The target is a 2Fe-2S ferredoxin from an Acidobacteriota bacterium, and the sequence used may be a single domain of the protein. Its binding site combines loops, including a cysteine-bearing stretch, with an acidic helix and residues near the C-terminus.

Target sequence: MPKITILPDTVSGEIESGTNLLKGAEILGIELLHSCGGLAACTTCRIIVKEGHENLSPIKLAEEEVLAETGILHSHRLACQARVFGDVIFERPVWPPGPHSGLTGD

Starting minibinder, 74 residues: GKLPEKEFKKEIEEIERLVKKFPKRKDLVELLEKNKLIFRQIIKKAKSEEEARYLMAYDIEMLYIRILFRIKNN

The two are predicted to dock like this:
Amino acid sequence: MPKITILPDTVSGEIESGTNLLKGAEILGIELLHSCGGLAACTTCRIIVKEGHENLSPIKLAEEEVLAETGILHSHRLACQARVFGDVIFERPVWPPGPHSGLTGD
Amino acid sequence: GKLPEKEFKKEIEEIERLVKKFPKRKDLVELLEKNKLIFRQIIKKAKSEEEARYLMAYDIEMLYIRILFRIKNN
Repeated sequence: MPKITILPDTVSGEIESGTNLLKGAEILGIELLHSCGGLAACTTCRIIVKEGHENLSPIKLAEEEVLAETGILHSHRLACQARVFGDVIFERPVWPPGPHSGLTGD
Repeated sequence: GKLPEKEFKKEIEEIERLVKKFPKRKDLVELLEKNKLIFRQIIKKAKSEEEARYLMAYDIEMLYIRILFRIKNN
């Protein structure tokens, strides 16, 4: 079974093959931010793939488009779109944003 | 809640006016309409007013960035 590791939480666990990372994180008790319910229309569920990008389902057009147009295609996947088929390590945005995150959430 | 919806009404209207300047760009209209569905989902699913406000502000900013990207690159 694929093992996913979630940073910065340093939580790891085995997840059924073909599970998307949003659901996989939820199973391990880590709630990722998400806005679009899996429509691949926003970057709220963005994650940085640290290792094992080859173990994720291929990027499809809608996901690629949103990541490219927001300037993060080179380093990110959408957790709601990426399904796991082997070991992966990924980093999530921290919520609420920290003092040095560069995001505002007034 | 209705607060996030009312709070961002002006920003959304500004984006609508921007898109209207490019009436032949059906892709901009489609992007805007898809994101309006996302705004409704945020209001429905957010766990607090703080979360709703954060997600709305972030998604509106990303929508604006994507529209500008498409205008400059297409």

The binder's second helix lies against target S35, C36 and A41. Its third helix runs from target W95 and P97, past T43, T44 and R46, to the helix carrying E65, E69 and T70. All structures and changes in binding described here come from a computational model of the interface and are not measurements. Each swap is made in the binder, and each variant is compared with the best design so far.

## Variant 1: Y54K

With Y54K, predicted affinity is lower. The tyrosine, in the third helix, rests against target W95, P97, T104 and G105, whereas the lysine variant cannot be placed reliably on the target. A broad aromatic ring probably suits this tryptophan and proline surface better than a flexible, charged chain. The starting design is retained.

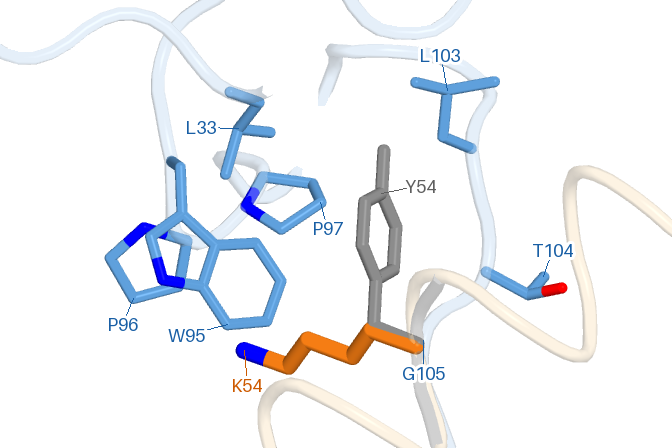
Y54K is laid onto the earlier pose near target W95, P97, T104 and G105, with the old side chain gray, the new one orange and target residues blue. Here and below, any dashes link polar atoms that lie close in one sampled model; the discussion ignores those that don't recur across predictions.

## Variant 2: I65R

The I65R swap is predicted to boost binding. Isoleucine at this third-helix position only grazes target E69, while arginine donates a hydrogen bond to the backbone of target T70. Binder Y54 also gains a contact with target L103. Arginine's reach and positive charge plausibly suit the acidic helix, and this variant becomes the best design so far.

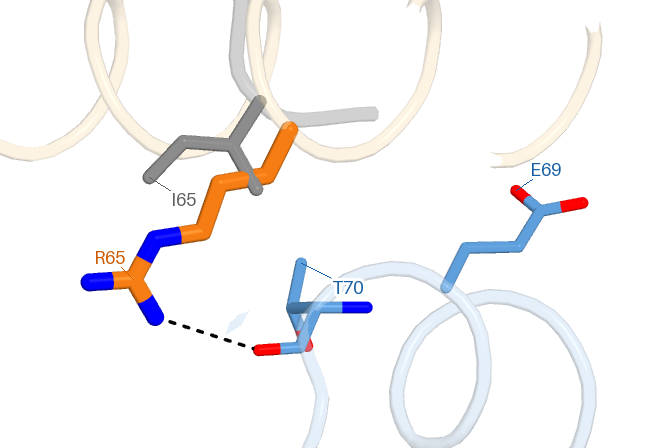
I65R is shown with target E69 and T70.

## Variant 3: M62L

Predicted affinity is far lower for M62L. The methionine sits midway along the third helix against target T70, and with leucine the model finds no dependable binding arrangement. Both side chains are hydrophobic, so shape may be the issue: leucine branches where methionine is slender and flexible. M62 stays.

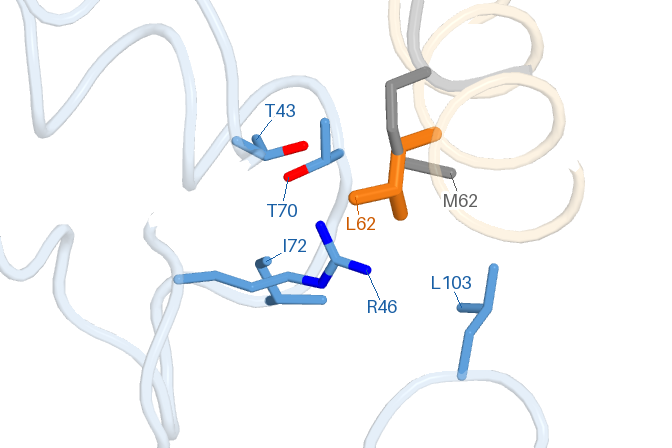
M62L is shown among target T43, R46, T70, I72 and L103.

## Variant 4: L55S and R70K

Together, L55S and R70K are predicted to diminish binding sharply. In the third helix, binder L55 contacts target L33, and binder R70 forms salt bridges with target E65 and E69. The variant's position on the target is uncertain. Serine gives up hydrophobic surface, and lysine keeps the charge but lacks arginine's broad hydrogen-bonding group. Either could be responsible, and neither is kept.

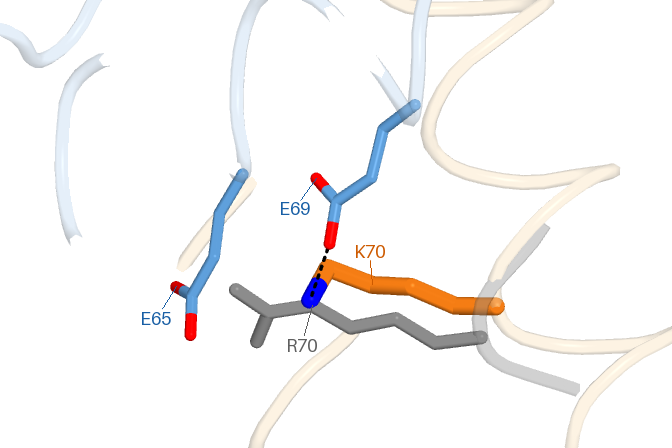
R70K is shown with target E65 and E69.

## Variant 5: M62S

M62S is predicted to diminish binding. Serine trades methionine's packing against target T70 for a hydrogen bond to target T43. Binder Y54 gains a hydrogen bond to target R46 but loses target L103, while binder L55 picks up target T44 and binder D59 loses its bond to that threonine. The new polar contacts apparently do not make up for what is lost. Since small serine costs less than leucine, a poorly fitting side chain may be more disruptive here than a gap. Methionine is retained.

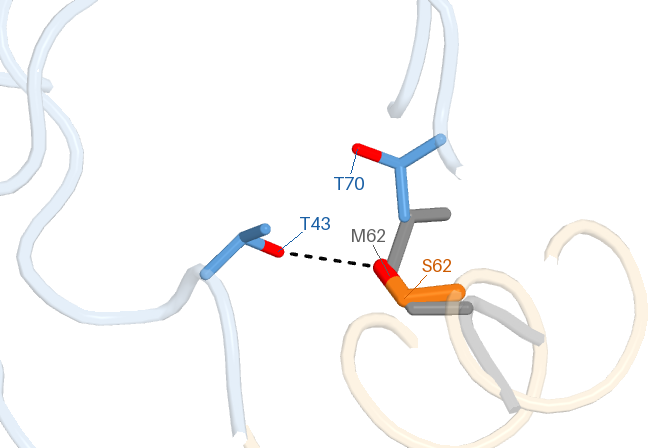
M62S is shown with target T43 and T70.

## Variant 6: E50L and L55Y

Combining E50L with L55Y gives lower predicted affinity. Binder E50, early in the third helix, brushes target W95, and its leucine replacement makes no lasting contact. Y55 keeps target L33 and also reaches target T44, but the binder shifts.

In the second helix, I38 exchanges target C36 for C42, Q41 replaces I42 against target S35, and K45 bonds to the backbone of target H34. Binder E51 loses target W95. The bulkier tyrosine may push the binder aside, although the two swaps cannot be separated. Both are dropped.

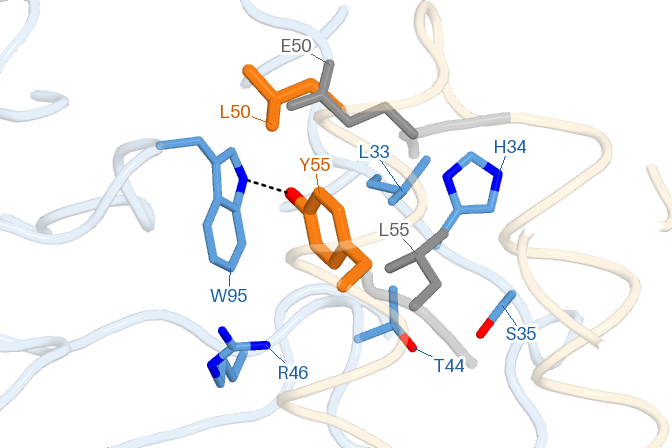
L55Y and E50L are shown with target L33, H34, S35, T44, R46 and W95.

## Variant 7: R70G

For R70G, predicted affinity is much lower. Glycine cannot form arginine's salt bridges with target E65 and E69, and no trustworthy pose emerges. This single swap suggests that the arginine anchors the end of the third helix, though glycine may also loosen the helix itself. Binder R70 stays.

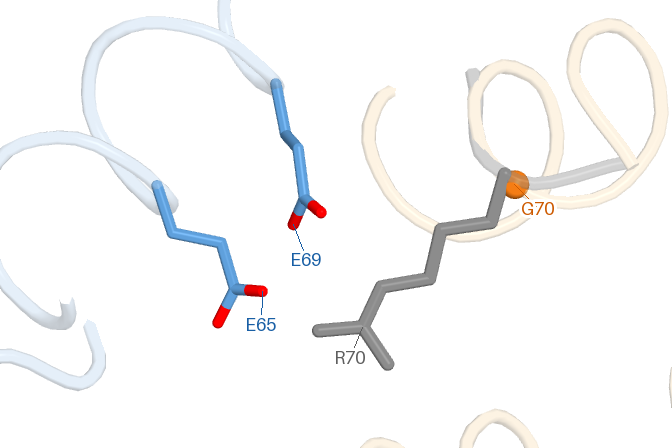
R70G is laid onto the earlier pose beside target E65 and E69.

## Variant 8: I38L and R70L

The pair I38L and R70L is predicted to diminish binding greatly. Binder I38, in the second helix, fits against target S35, C36 and A41, and leucine moves its branch point. At binder position 70, leucine cannot pair with the target's glutamates. The model does not settle on a bound arrangement. Losing the arginine could be enough, as R70G suggests, so the effect of I38L remains unknown. Neither swap is carried forward.

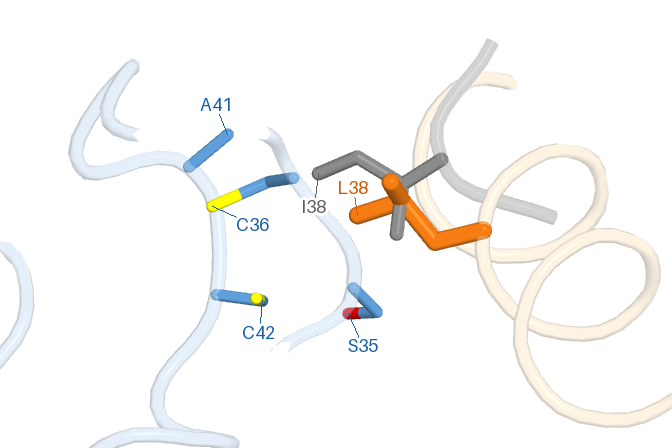
I38L is shown with target S35, C36, A41 and C42.

## Variant 9: R66L

Predicted affinity is far lower with R66L. This third-helix arginine bonds to the backbone of target A41, lies against target V66, E69 and T70, and forms a salt bridge with that glutamate. The leucine variant has no reliable placement. Hydrophobic packing alone seems unable to replace a side chain that links the target's loop and acidic helix, and R66 is kept.

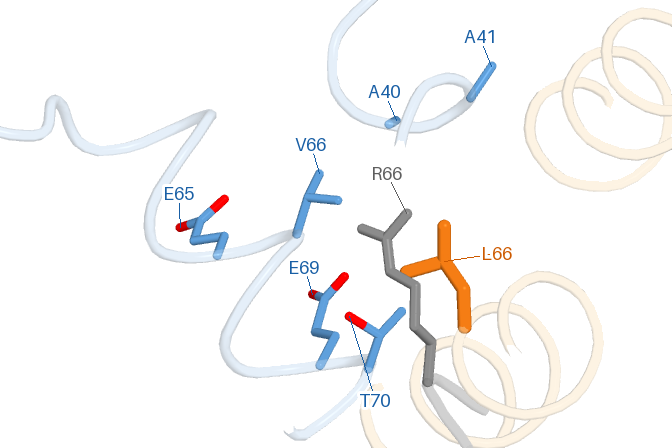
R66L is shown with target A41, E65, V66, E69 and T70.

## Variant 10: Q41N and I71L

Q41N and I71L together are predicted to boost binding. In the second helix, glutamine makes only glancing contact with target S35, whereas the shorter asparagine forms a hydrogen bond to its backbone. Binder position 71 has no persistent target contact with either side chain, and binder Y54 loses target L103. The new hydrogen bond is a plausible explanation, but neither swap is tested alone. Both enter the best design so far.

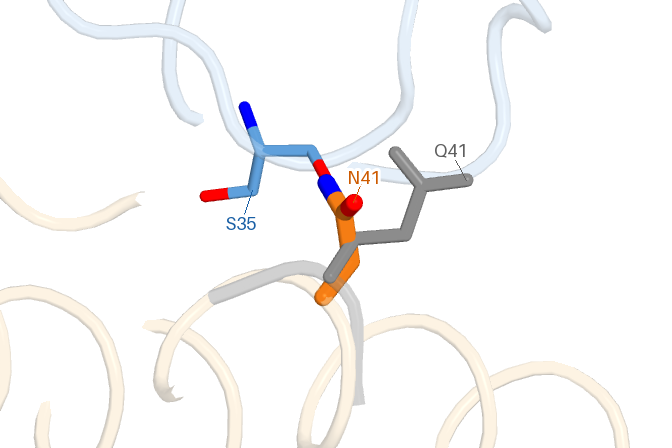
Q41N is shown with target S35.

## Variant 11: R66D

R66D is predicted to diminish binding severely. The model cannot place this variant with confidence. Aspartate is too short to reproduce arginine's reach to the backbone of target A41, and it would bring negative charge near target E69. Because neutral leucine also fares badly, the loss of arginine's interactions probably matters even without repulsion. R66 remains.

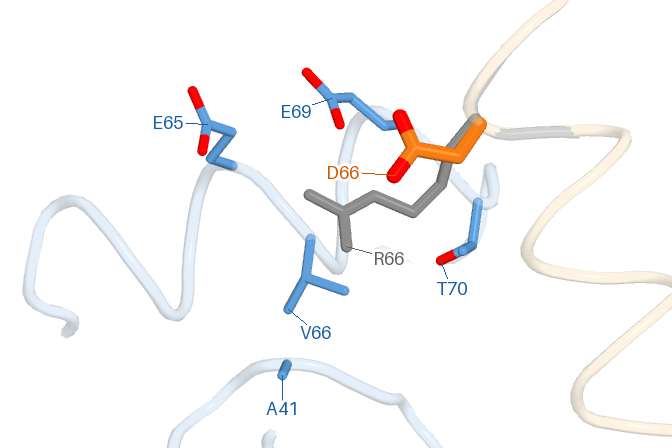
R66D is laid onto the earlier pose near target A41, E65, V66, E69 and T70.

## Variant 12: D59N

With D59N, predicted affinity is higher. Aspartate and asparagine at this third-helix position both form hydrogen bonds with target S35 and T44, so the contacts do not explain the gain. A neutral amide may be easier to bury against the loop than a carboxylate, and it can donate hydrogen bonds as well as accept them. This variant becomes the best design so far.

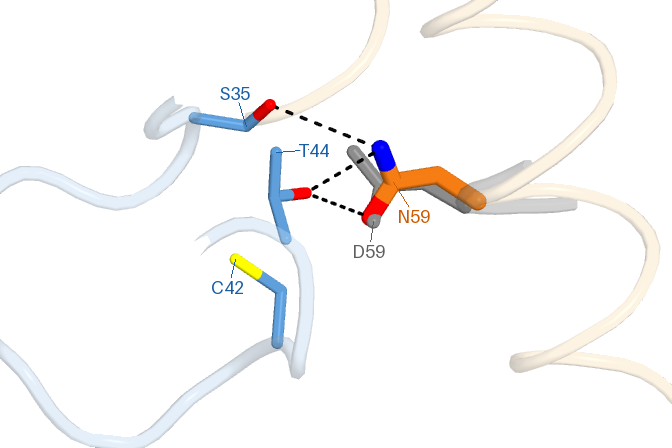
D59N is shown with target S35, C42 and T44.

## Variant 13: V29I and E51F

Predicted affinity is lower when V29I accompanies E51F. Position 29, in the second helix, makes no regular target contact before or after. In the third helix, F51 touches target L33 and W95, just as the glutamate does. However, binder Y54 loses the hydrogen bond it by now makes to target R46, and binder L55 loses target L33. The ring may crowd its neighbors, though an effect of V29I cannot be excluded. Both swaps are discarded.

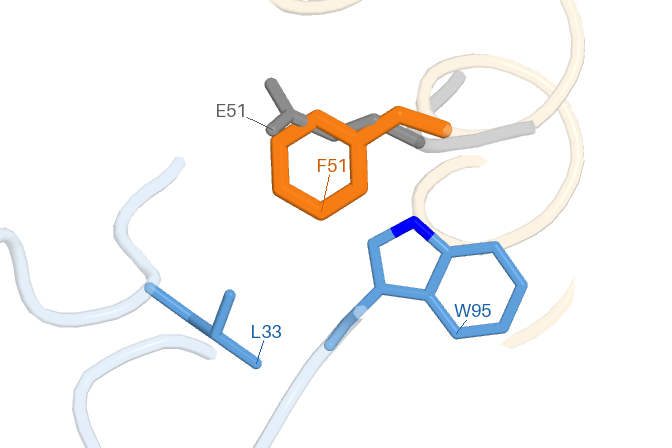
E51F is shown with target L33 and W95.

## Variant 14: F8W

F8W leaves predicted affinity about the same. The first-helix phenylalanine touches target T104, and tryptophan does not maintain that contact, which therefore seems to contribute little. The swap is not adopted.

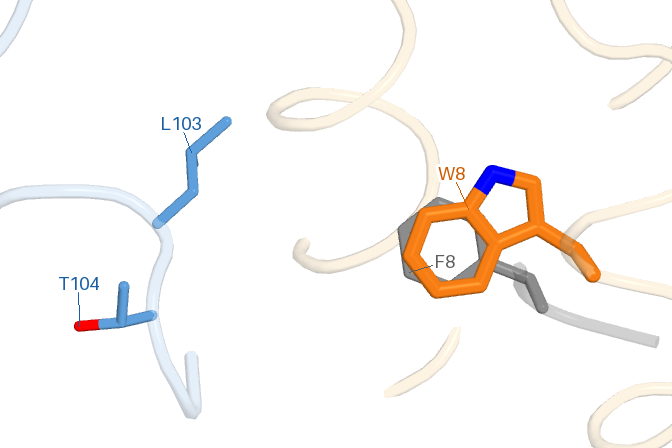
F8W is shown near target L103 and T104.

## Variant 15: E49L

Predicted binding is essentially unchanged by E49L. Neither side chain engages the target consistently from the start of the third helix, so the added hydrophobic surface appears to have no partner. E49 stays.

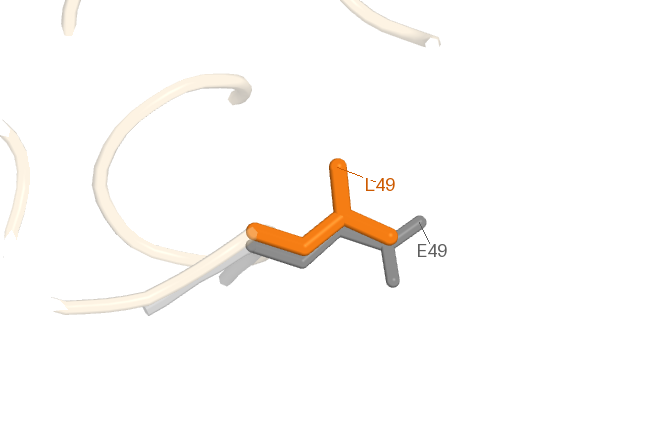
E49L is shown, with no target residue close enough to draw.

## Variant 16: K45N

K45N makes little difference to predicted affinity. Neither lysine nor asparagine holds a target contact at this second-helix position, which is consistent with the charge being dispensable. The swap is not kept.

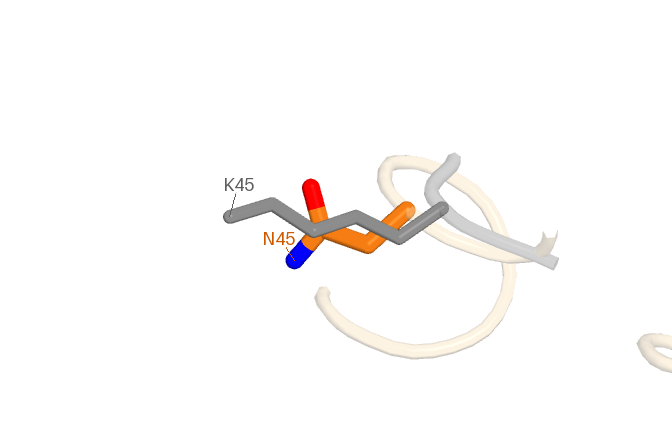
K45N is shown, with no target residue near enough to include.

## The final design

The best design overall is variant 12, which carries Q41N, D59N, I65R and I71L. Its predicted affinity is far higher than that of the starting design, and its interface is modelled with confidence.

Final sequence: GKLPEKEFKKEIEEIERLVKKFPKRKDLVELLEKNKLIFRNIIKKAKSEEEARYLMAYNIEMLYRRILFRLKNN

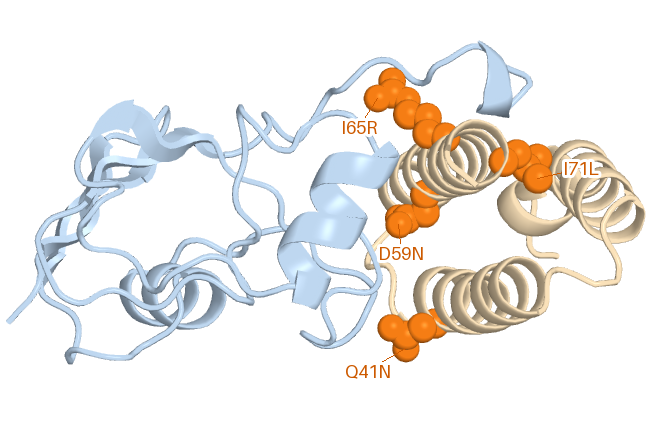
The final complex is shown with the target pale blue, the binder pale orange and the side chains that differ from the start as orange spheres.

## What the target wants from a binder

At the target's acidic helix, the predictions favor arginines at binder positions 65, 66 and 70. R66 and R70 supply salt bridges, while R65 and R66 bond to the target backbone. Beside them, position 62 favors slender methionine over leucine or serine.

Along the target's S35 to T44 stretch, the predictions favor a neutral amide at binder position 59 and, less certainly, at 41. Binder Y54 offers an aromatic ring to target L33 and W95. Binder I38 and L55 provide further packing, though they are changed only in pairs, and Y58 bonds to target T43 and R46 but is never varied.

The predictions argue against removing the arginines at 66 or 70, putting lysine at 54 or replacing M62. Bulky rings at 51 or 55 call for caution, and the swaps tried at peripheral positions 8, 45 and 49 offer no predicted gain.